Mutating a minibinder against tRNA 2-thiouridine synthesizing protein C

The surface that this binder covered on tRNA 2-thiouridine synthesizing protein C consisted of a helix and the strands beside it. One end of the helix was rich in charged residues, while the other presented small alanines and a phenylalanine next to the hydrophobic side chains of the strands. The binder, a 64-residue miniprotein, laid its beta sheet across both regions. All structures and changes in binding described here were computed, and none was checked by measurement.

Target sequence: MQPITTPKKLLFIFTHAGTTDLRAKEGLDALLAAAAFEQSISVVFMGDGVWTLHSPSNPGALGLPAINKQLPALSLYGIDKLYAISTDISQRHISCALENLCLIDDQQLTALIREASQVLRF

Starting binder sequence: REFTVDDVNYYLEVARANGDARRVERRRDGTRVIAIYVPELGRIIIFFQYADSNDLNVIIIDLR

In silico complex, binder last:
């Protein structure tokens, strides 16, 4: 087996909610696959994408496939660089239980984009 | 880019024969998520094969 020996910095940006958008849901699957192949991953939720983070007091809510299971799984795959745009969170009153979520502004987002080897947007 | 089910099987077989990283998962709805490392292309190719249609969606992660 030839290992993937040159990790790249991948930036996944979610502008659509994985709870309602198929492409954003596929993006969540893709980042888990990349982490399983030992790539360095940073994730940004912005715009309506921050709705993916919303964790109401009813964490077993029906009607959405497995998205709530995928978010806790990110930590299990070692994906600890999770970001969200602060104003998008506050404007939507997002209640997020993820302890490792880092709120950032546009300047910090620009820096992440400049450091990334590839940016994938969903 | 256009991929078929035959392409999925081809890339899986090549990865198996070369010992390259690959992963196949099936979701509850029958969707198969197939991730294949293709070192000759410097890519991870992720196929989404949906149970209720012949549709095949693809995400490509370029590692070069």

In the starting model, binder residues A21, R23, A35, Y37 and I44 surrounded target F37. Binder I46 and I59 covered target A30, and binder I61 reached target L10. At the charged end, binder F48 lay against target E26 and D29, binder Y50 and N57 made hydrogen bonds to E26, and binder R27 formed a salt bridge with D29. Each variant was made from the best design so far and compared with it.

The first variant combined G19I, R22K and Y37I, and the bottom line was far poorer predicted binding. Binder G19 had made a backbone hydrogen bond with target Q2, R22 had grazed target F37, and Y37 had rested against target I4 and F37. The variant could not be placed reliably on the target, so its contacts were unknown. Losing a flexible loop glycine or a broad aromatic ring could each have been costly. The starting design was kept.

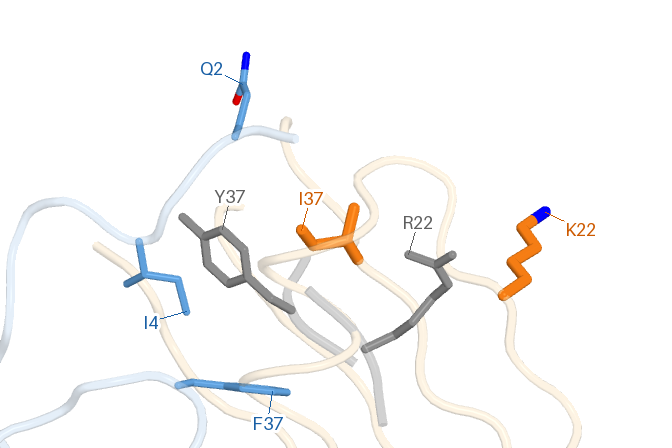
Y37I and R22K near target Q2, I4 and F37, with the variant laid onto the earlier pose, old side chains in gray, new ones in orange and target residues in blue. Throughout, dashed lines are the polar contacts of just the one model drawn; the description keeps to bonds found in a majority of the models.

For the A35H, Y50F and L63I variant, the interface was predicted to bind far worse, and no dependable model of the complex emerged. Histidine may have crowded target F37 where the small A35 had fitted. Y50F removed the hydroxyl that had bonded to target E26, and L63I moved the branch point of a side chain lying against target K8 and Q39. The three effects could not be separated, and all three mutations were dropped.

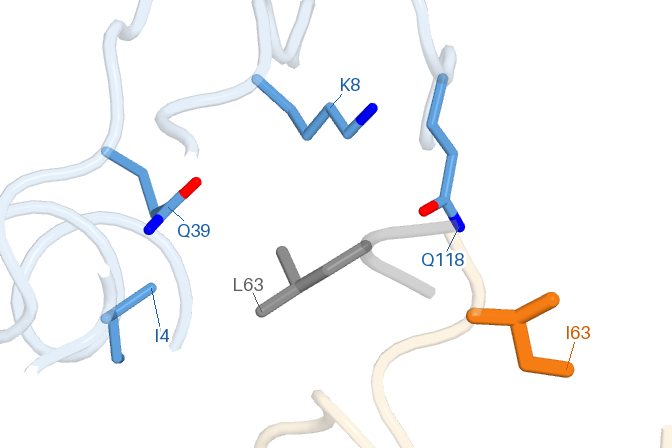
L63I laid onto the earlier pose, with target I4, K8, Q39 and Q118.

Next came F48L with I59N, which greatly worsened predicted binding. Binder F48 had covered target E26 and D29, while I59 had touched target E26, A30 and F122. The variant's position was uncertain, but a polar asparagine was plausibly a poor match for an alanine and a phenylalanine, and leucine offered less surface than the ring it replaced.

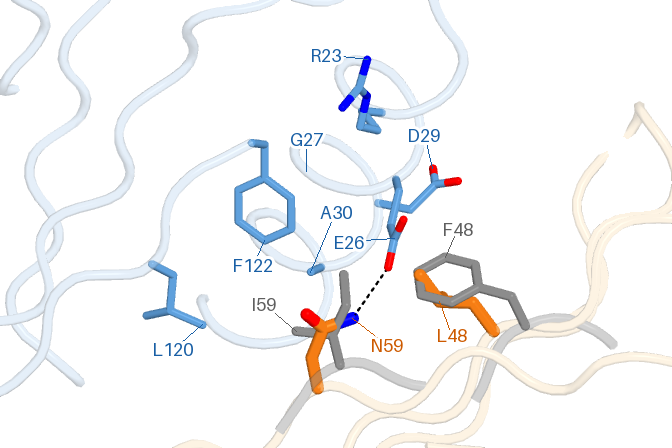
I59N and F48L, with target residues including E26, D29, A30 and F122.

The bottom line on I46V and D62Y was poorer predicted binding. Binder I46 had sat over target A30 and A33, and D62 had formed a backbone hydrogen bond with target Q118. Valine shortened the first side chain, and tyrosine replaced a charge with a bulky ring. Without a trustworthy bound structure, the cause stayed open, and the starting design remained the best so far.

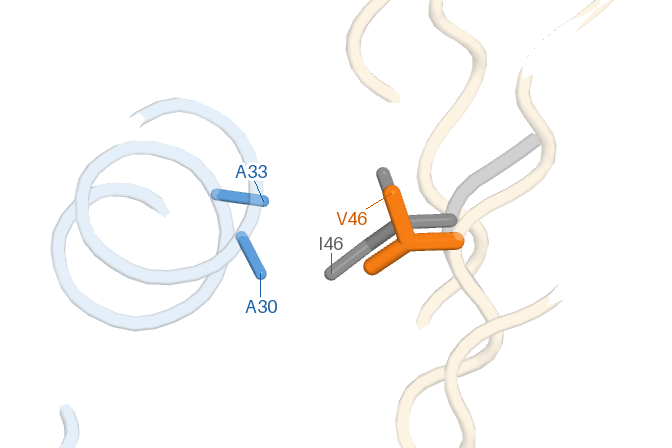
I46V beside target A30 and A33.

For the F3Y and E40R variant, the interface was predicted to bind better. Neither loop position held a consistent contact with the target before or after, and elsewhere binder I46 lost its contact with target A33. The contacts therefore did not explain the gain. Both mutations were carried forward in the new best design so far.

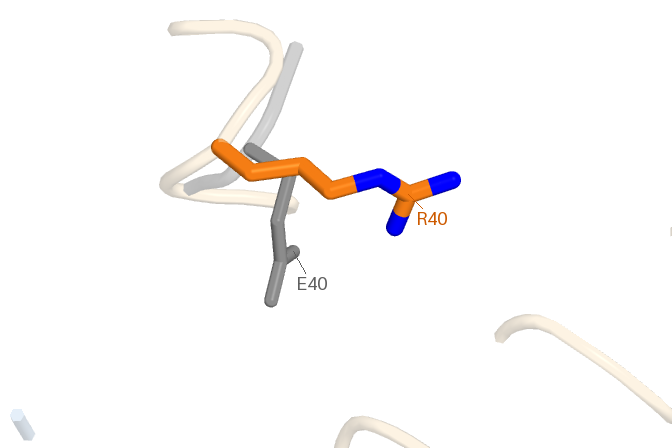
E40R, with no target residue close enough to be drawn.

G19Q, A35N and I61L together sharply weakened the computed binding and were discarded. Binder G19 had only brushed target M1, whereas A35 had met target F37 and I61 had met target L10. No reliable arrangement was found for the variant. As with histidine earlier, a larger, more polar residue at position 35 may have fitted badly against the target's ring, although neither substitution was tried alone.

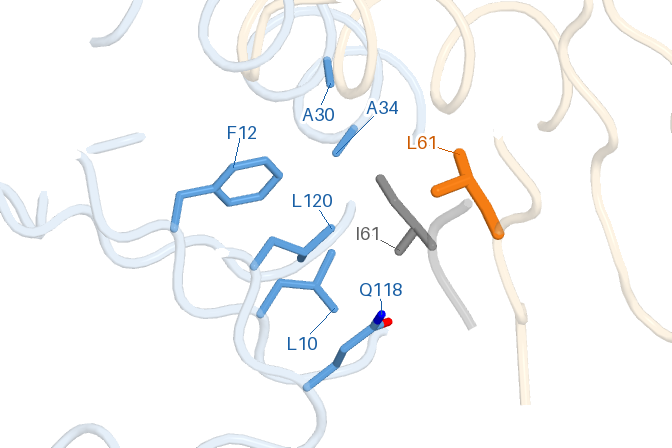
I61L laid onto the earlier pose, with target residues including L10, F12 and L120.

For I36L, I59V and L63F, the bottom line was much poorer predicted binding. Binder I36 had made only marginal contact with target F37, I59 had nestled among target R23, E26, A30 and F122, and L63 had leaned on target Q39. All three positions stayed hydrophobic, which suggested a problem of shape, but the modelled complex was too uncertain to locate it.

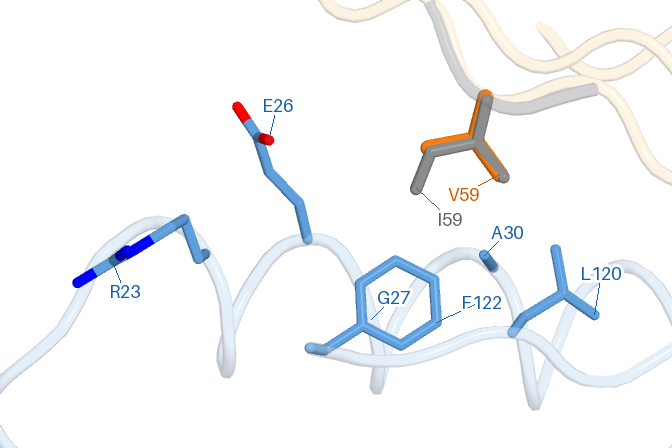
I59V among target residues including R23, E26, A30 and F122.

With R22V, R23D and Y37I, the interface was expected to bind far worse. All three binder positions had bordered target F37, with R22 just reaching it, R23 also touching target A36, and Y37 also touching target I4. The new contacts could not be established, but shorter side chains may have left the target's ring less covered. Y37I had now appeared in two large predicted losses, both times with other mutations.

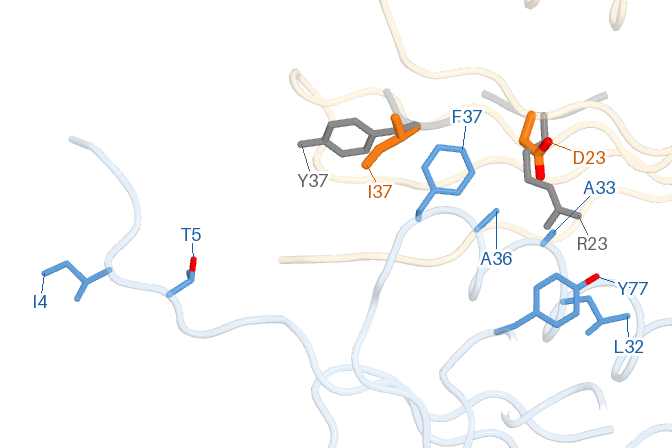
R23D and Y37I, with target residues including I4, A36 and F37.

Then came V24L, R26W and V33I, which improved predicted binding. Binder positions 24 and 26 had made no lasting contact, but now L24 met target F37 and W26 lay against target D29. I33 kept the contact with D29 that valine had made. Other contacts shifted too: binder A21 and R23 let go of F37, and R23 also left target A36. Binder R22 took up contact with F37, a hydrogen bond to the backbone of A36 and a salt bridge with target E38. The larger hydrophobic side chains may have reseated the first strand along the helix. This became the best design so far, with the credit shared among the three mutations.

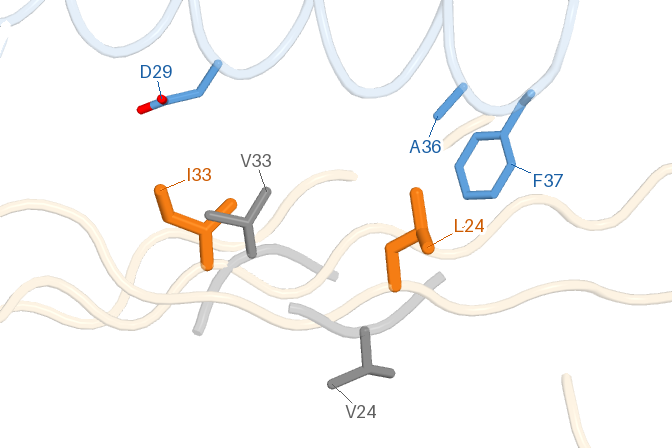
V33I and V24L, with target D29, A36 and F37.

The bottom line on F48Y, N57R and R64N was essentially unchanged predicted binding. Y48 kept the ring's contacts with target E26 and D29 and added a hydrogen bond to the E26 backbone. R57 replaced asparagine's hydrogen bond and packing at E26 with a salt bridge, while position 64 lost a backbone hydrogen bond to target K8. New polar bonds must repay the cost of displacing water, so gains and losses may have cancelled. The variant was not adopted.

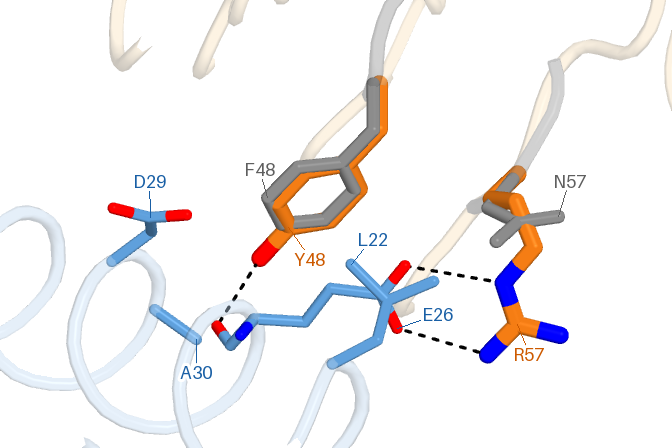
F48Y and N57R, with target L22, E26, D29 and A30.

For the I44L, I59D and I60D variant, the interface was predicted to bind worse, and the binder sat differently on the target. Position 44 lost its contacts with target A34, F37 and Q39, and position 59 lost those with target E26, A30 and F122. D60 lay against target L120, which I60 had only skimmed. Burying a carboxylate against nonpolar residues is costly, so I59D was a plausible contributor, in line with the earlier I59N variant.

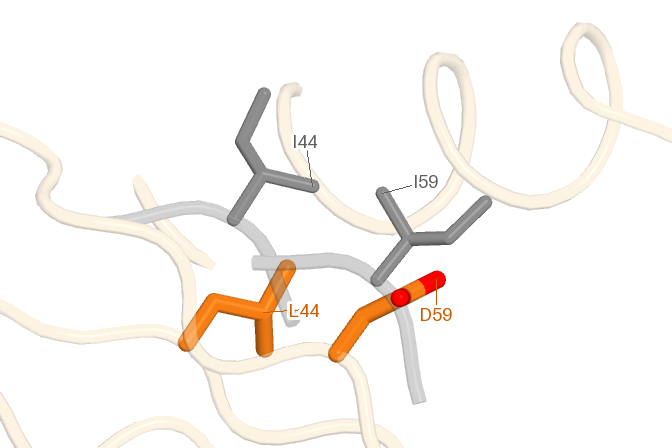
I59D and I44L, with the old binder laid onto the new pose and no target residue close enough to be drawn.

I36V with F48L greatly reduced predicted binding. Position 36 stayed at the fringe of target F37, while L48 kept the contact with target E26 but no longer reached D29. Binder W26 and R28 also stopped packing against D29: W26 moved to target A33, and R28 formed hydrogen bonds with target K25 and Q70. Binder I44 lost target A34 as well. Since tyrosine had been tolerated at position 48 and both leucine variants had fared badly, an aromatic ring there seemed to support the packing around D29.

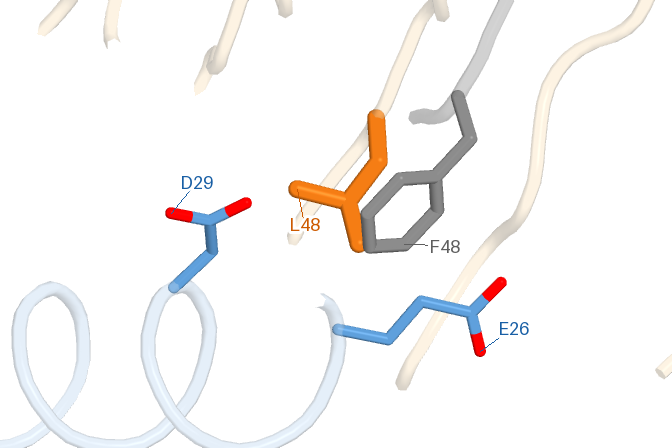
F48L beside target E26 and D29.

For I59V, I61V and L63F, the bottom line was about the same predicted binding. V59 retained target A30 and F122 but lost E26, and V61 retained target L10 but lost L120. F63 kept contact with target L10 and Q39 without the backbone hydrogen bond to K8, and binder N57 no longer lay against target E26. I59V and L63F had earlier been part of a large predicted loss, so that result may have depended on I36L or on the design they were then placed in. The best design so far was retained.

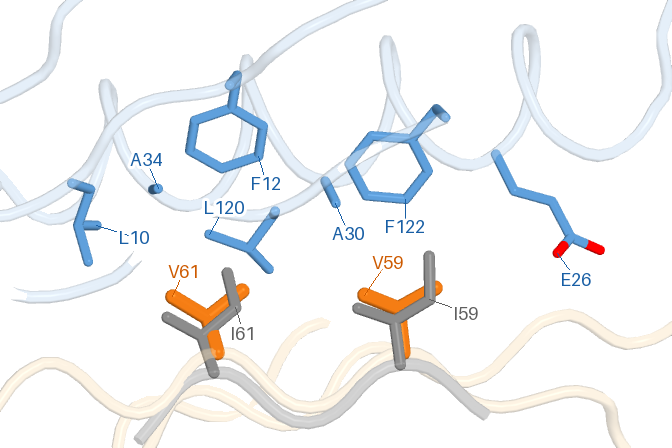
I59V and I61V, with target residues including L10, A30, L120 and F122.

For the V38F and R64N variant, the modelled interface bound better. Binder position 38 made no persistent target contact with either side chain, and N64 only brushed target K8, where R64 had made a backbone hydrogen bond. Binder R22 also lost its hydrogen bond to target A36, and I44 its contact with target Q39. These changes offered no explanation for the improvement. Both mutations were carried forward.

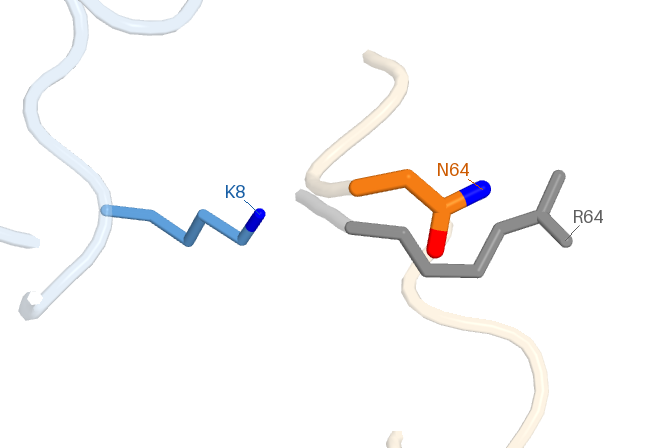
R64N beside target K8.

A15S, I46T and D52E followed, and they improved predicted binding. Binder positions 15 and 52 had no regular contact with the target in either design. I46 had pressed against target A30, whereas T46 only lightly touched A30 and A33. Meanwhile, binder I44 regained target Q39 and I61 gained target F12. A smaller residue at 46 might have let its neighbours settle, but the earlier variant containing valine there had fared worse, so size alone was no explanation. All three mutations entered the best design so far.

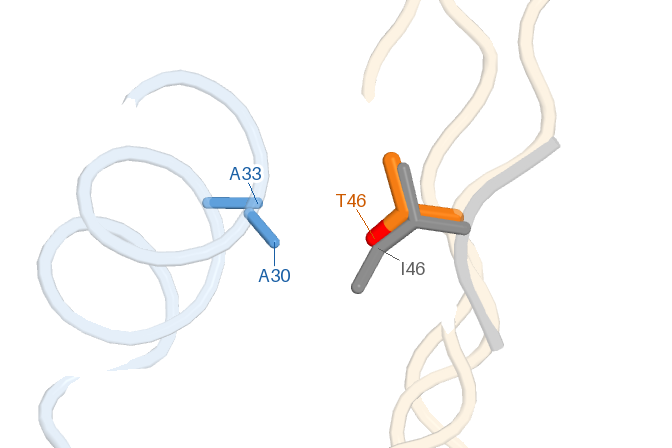
I46T beside target A30 and A33.

The bottom line on R28I and D62E was far poorer predicted binding. Binder R28 had lain against target D29 and formed a salt bridge with it, despite the nearby positive charge of target K25. D62 had been only just in reach of target Q118. In the variant, the binder took up a different position and neither new residue held on to the target. Losing the salt bridge was the likelier cause, although R28I was not tested alone.

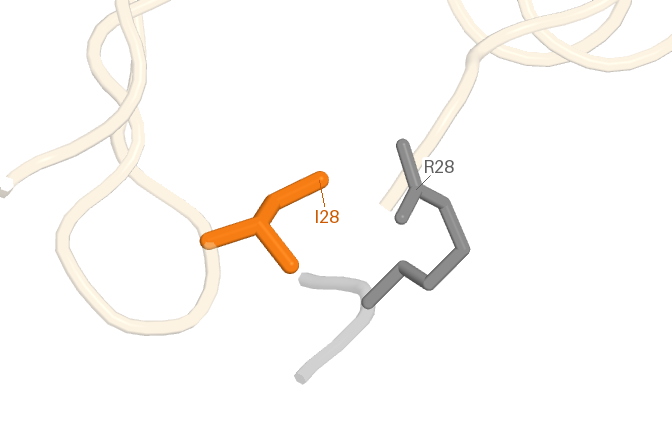
R28I, with the old binder laid onto the new pose and no target residue close enough to be drawn.

For the A35Q, T46S and Y50K variant, the interface was predicted to bind far worse, and its structure could not be determined with confidence. Glutamine put another larger, polar side chain where A35 had met target F37, and serine trimmed a residue in light contact with target A30 and A33. Y50 had both rested on target L22 and bonded to target E26. Lysine could in principle pair with that glutamate, but it lacked the flat ring. The variant was set aside.

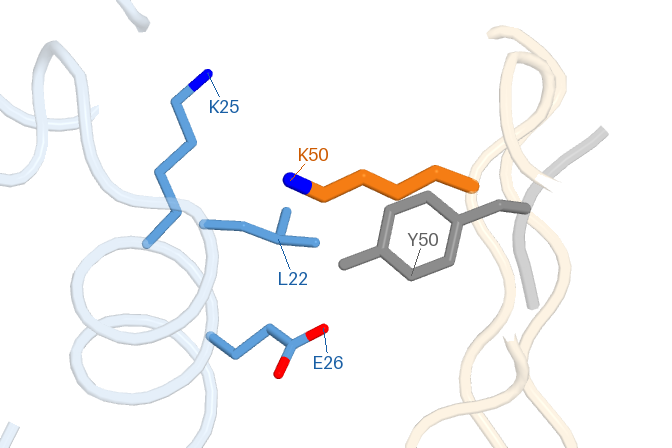
Y50K laid onto the earlier pose, with target L22, K25 and E26.

The best design overall carried F3Y, A15S, V24L, R26W, V33I, V38F, E40R, I46T, D52E and R64N. It was predicted to bind far better than the starting design, and its interface was modelled with confidence.

Final binder sequence: REYTVDDVNYYLEVSRANGDARRLEWRRDGTRIIAIYFPRLGRIITFFQYAESNDLNVIIIDLN

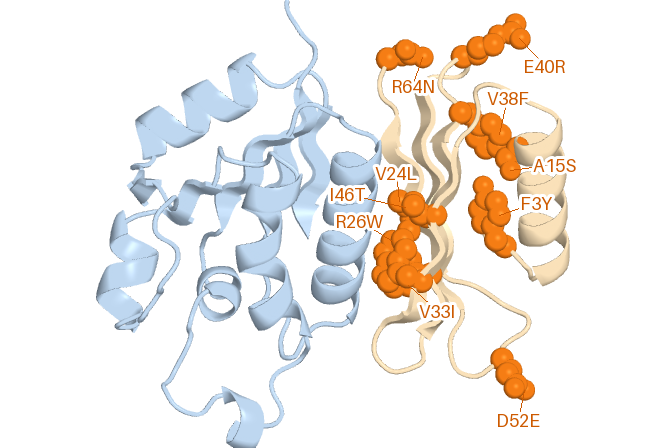
The whole final complex, with the target in pale blue, the binder in pale orange and the side chains that differ from the start as orange spheres.

The predictions favored a binder that enclosed target F37 and covered the nonpolar surface beside it. Binder R22, L24, A35, Y37 and I44 formed the enclosure, apparently best with a small residue at 35 and an aromatic one at 37, while R22 also paired with target E38. Hydrophobic side chains at binder 59, 61 and 63 covered target A30, L10, F12, L120 and F122, with some latitude in size in one variant.

At the charged end of the helix, the predictions favored aromatic packing combined with polar partners. Binder W26, I33 and F48 lay against target D29, and R28 supplied the opposite charge. F48 also covered target E26, which took hydrogen bonds from binder Y50 and N57. Some predicted gains came from mutations with little or no target contact and remained unexplained.

Because every variant combined mutations, the warnings about single positions were inferences. With that limit, the predictions argued against larger polar residues at binder 35, isoleucine at 37, leucine at 48, polar or charged residues at 59, and giving up the arginine at 28 or the tyrosine at 50.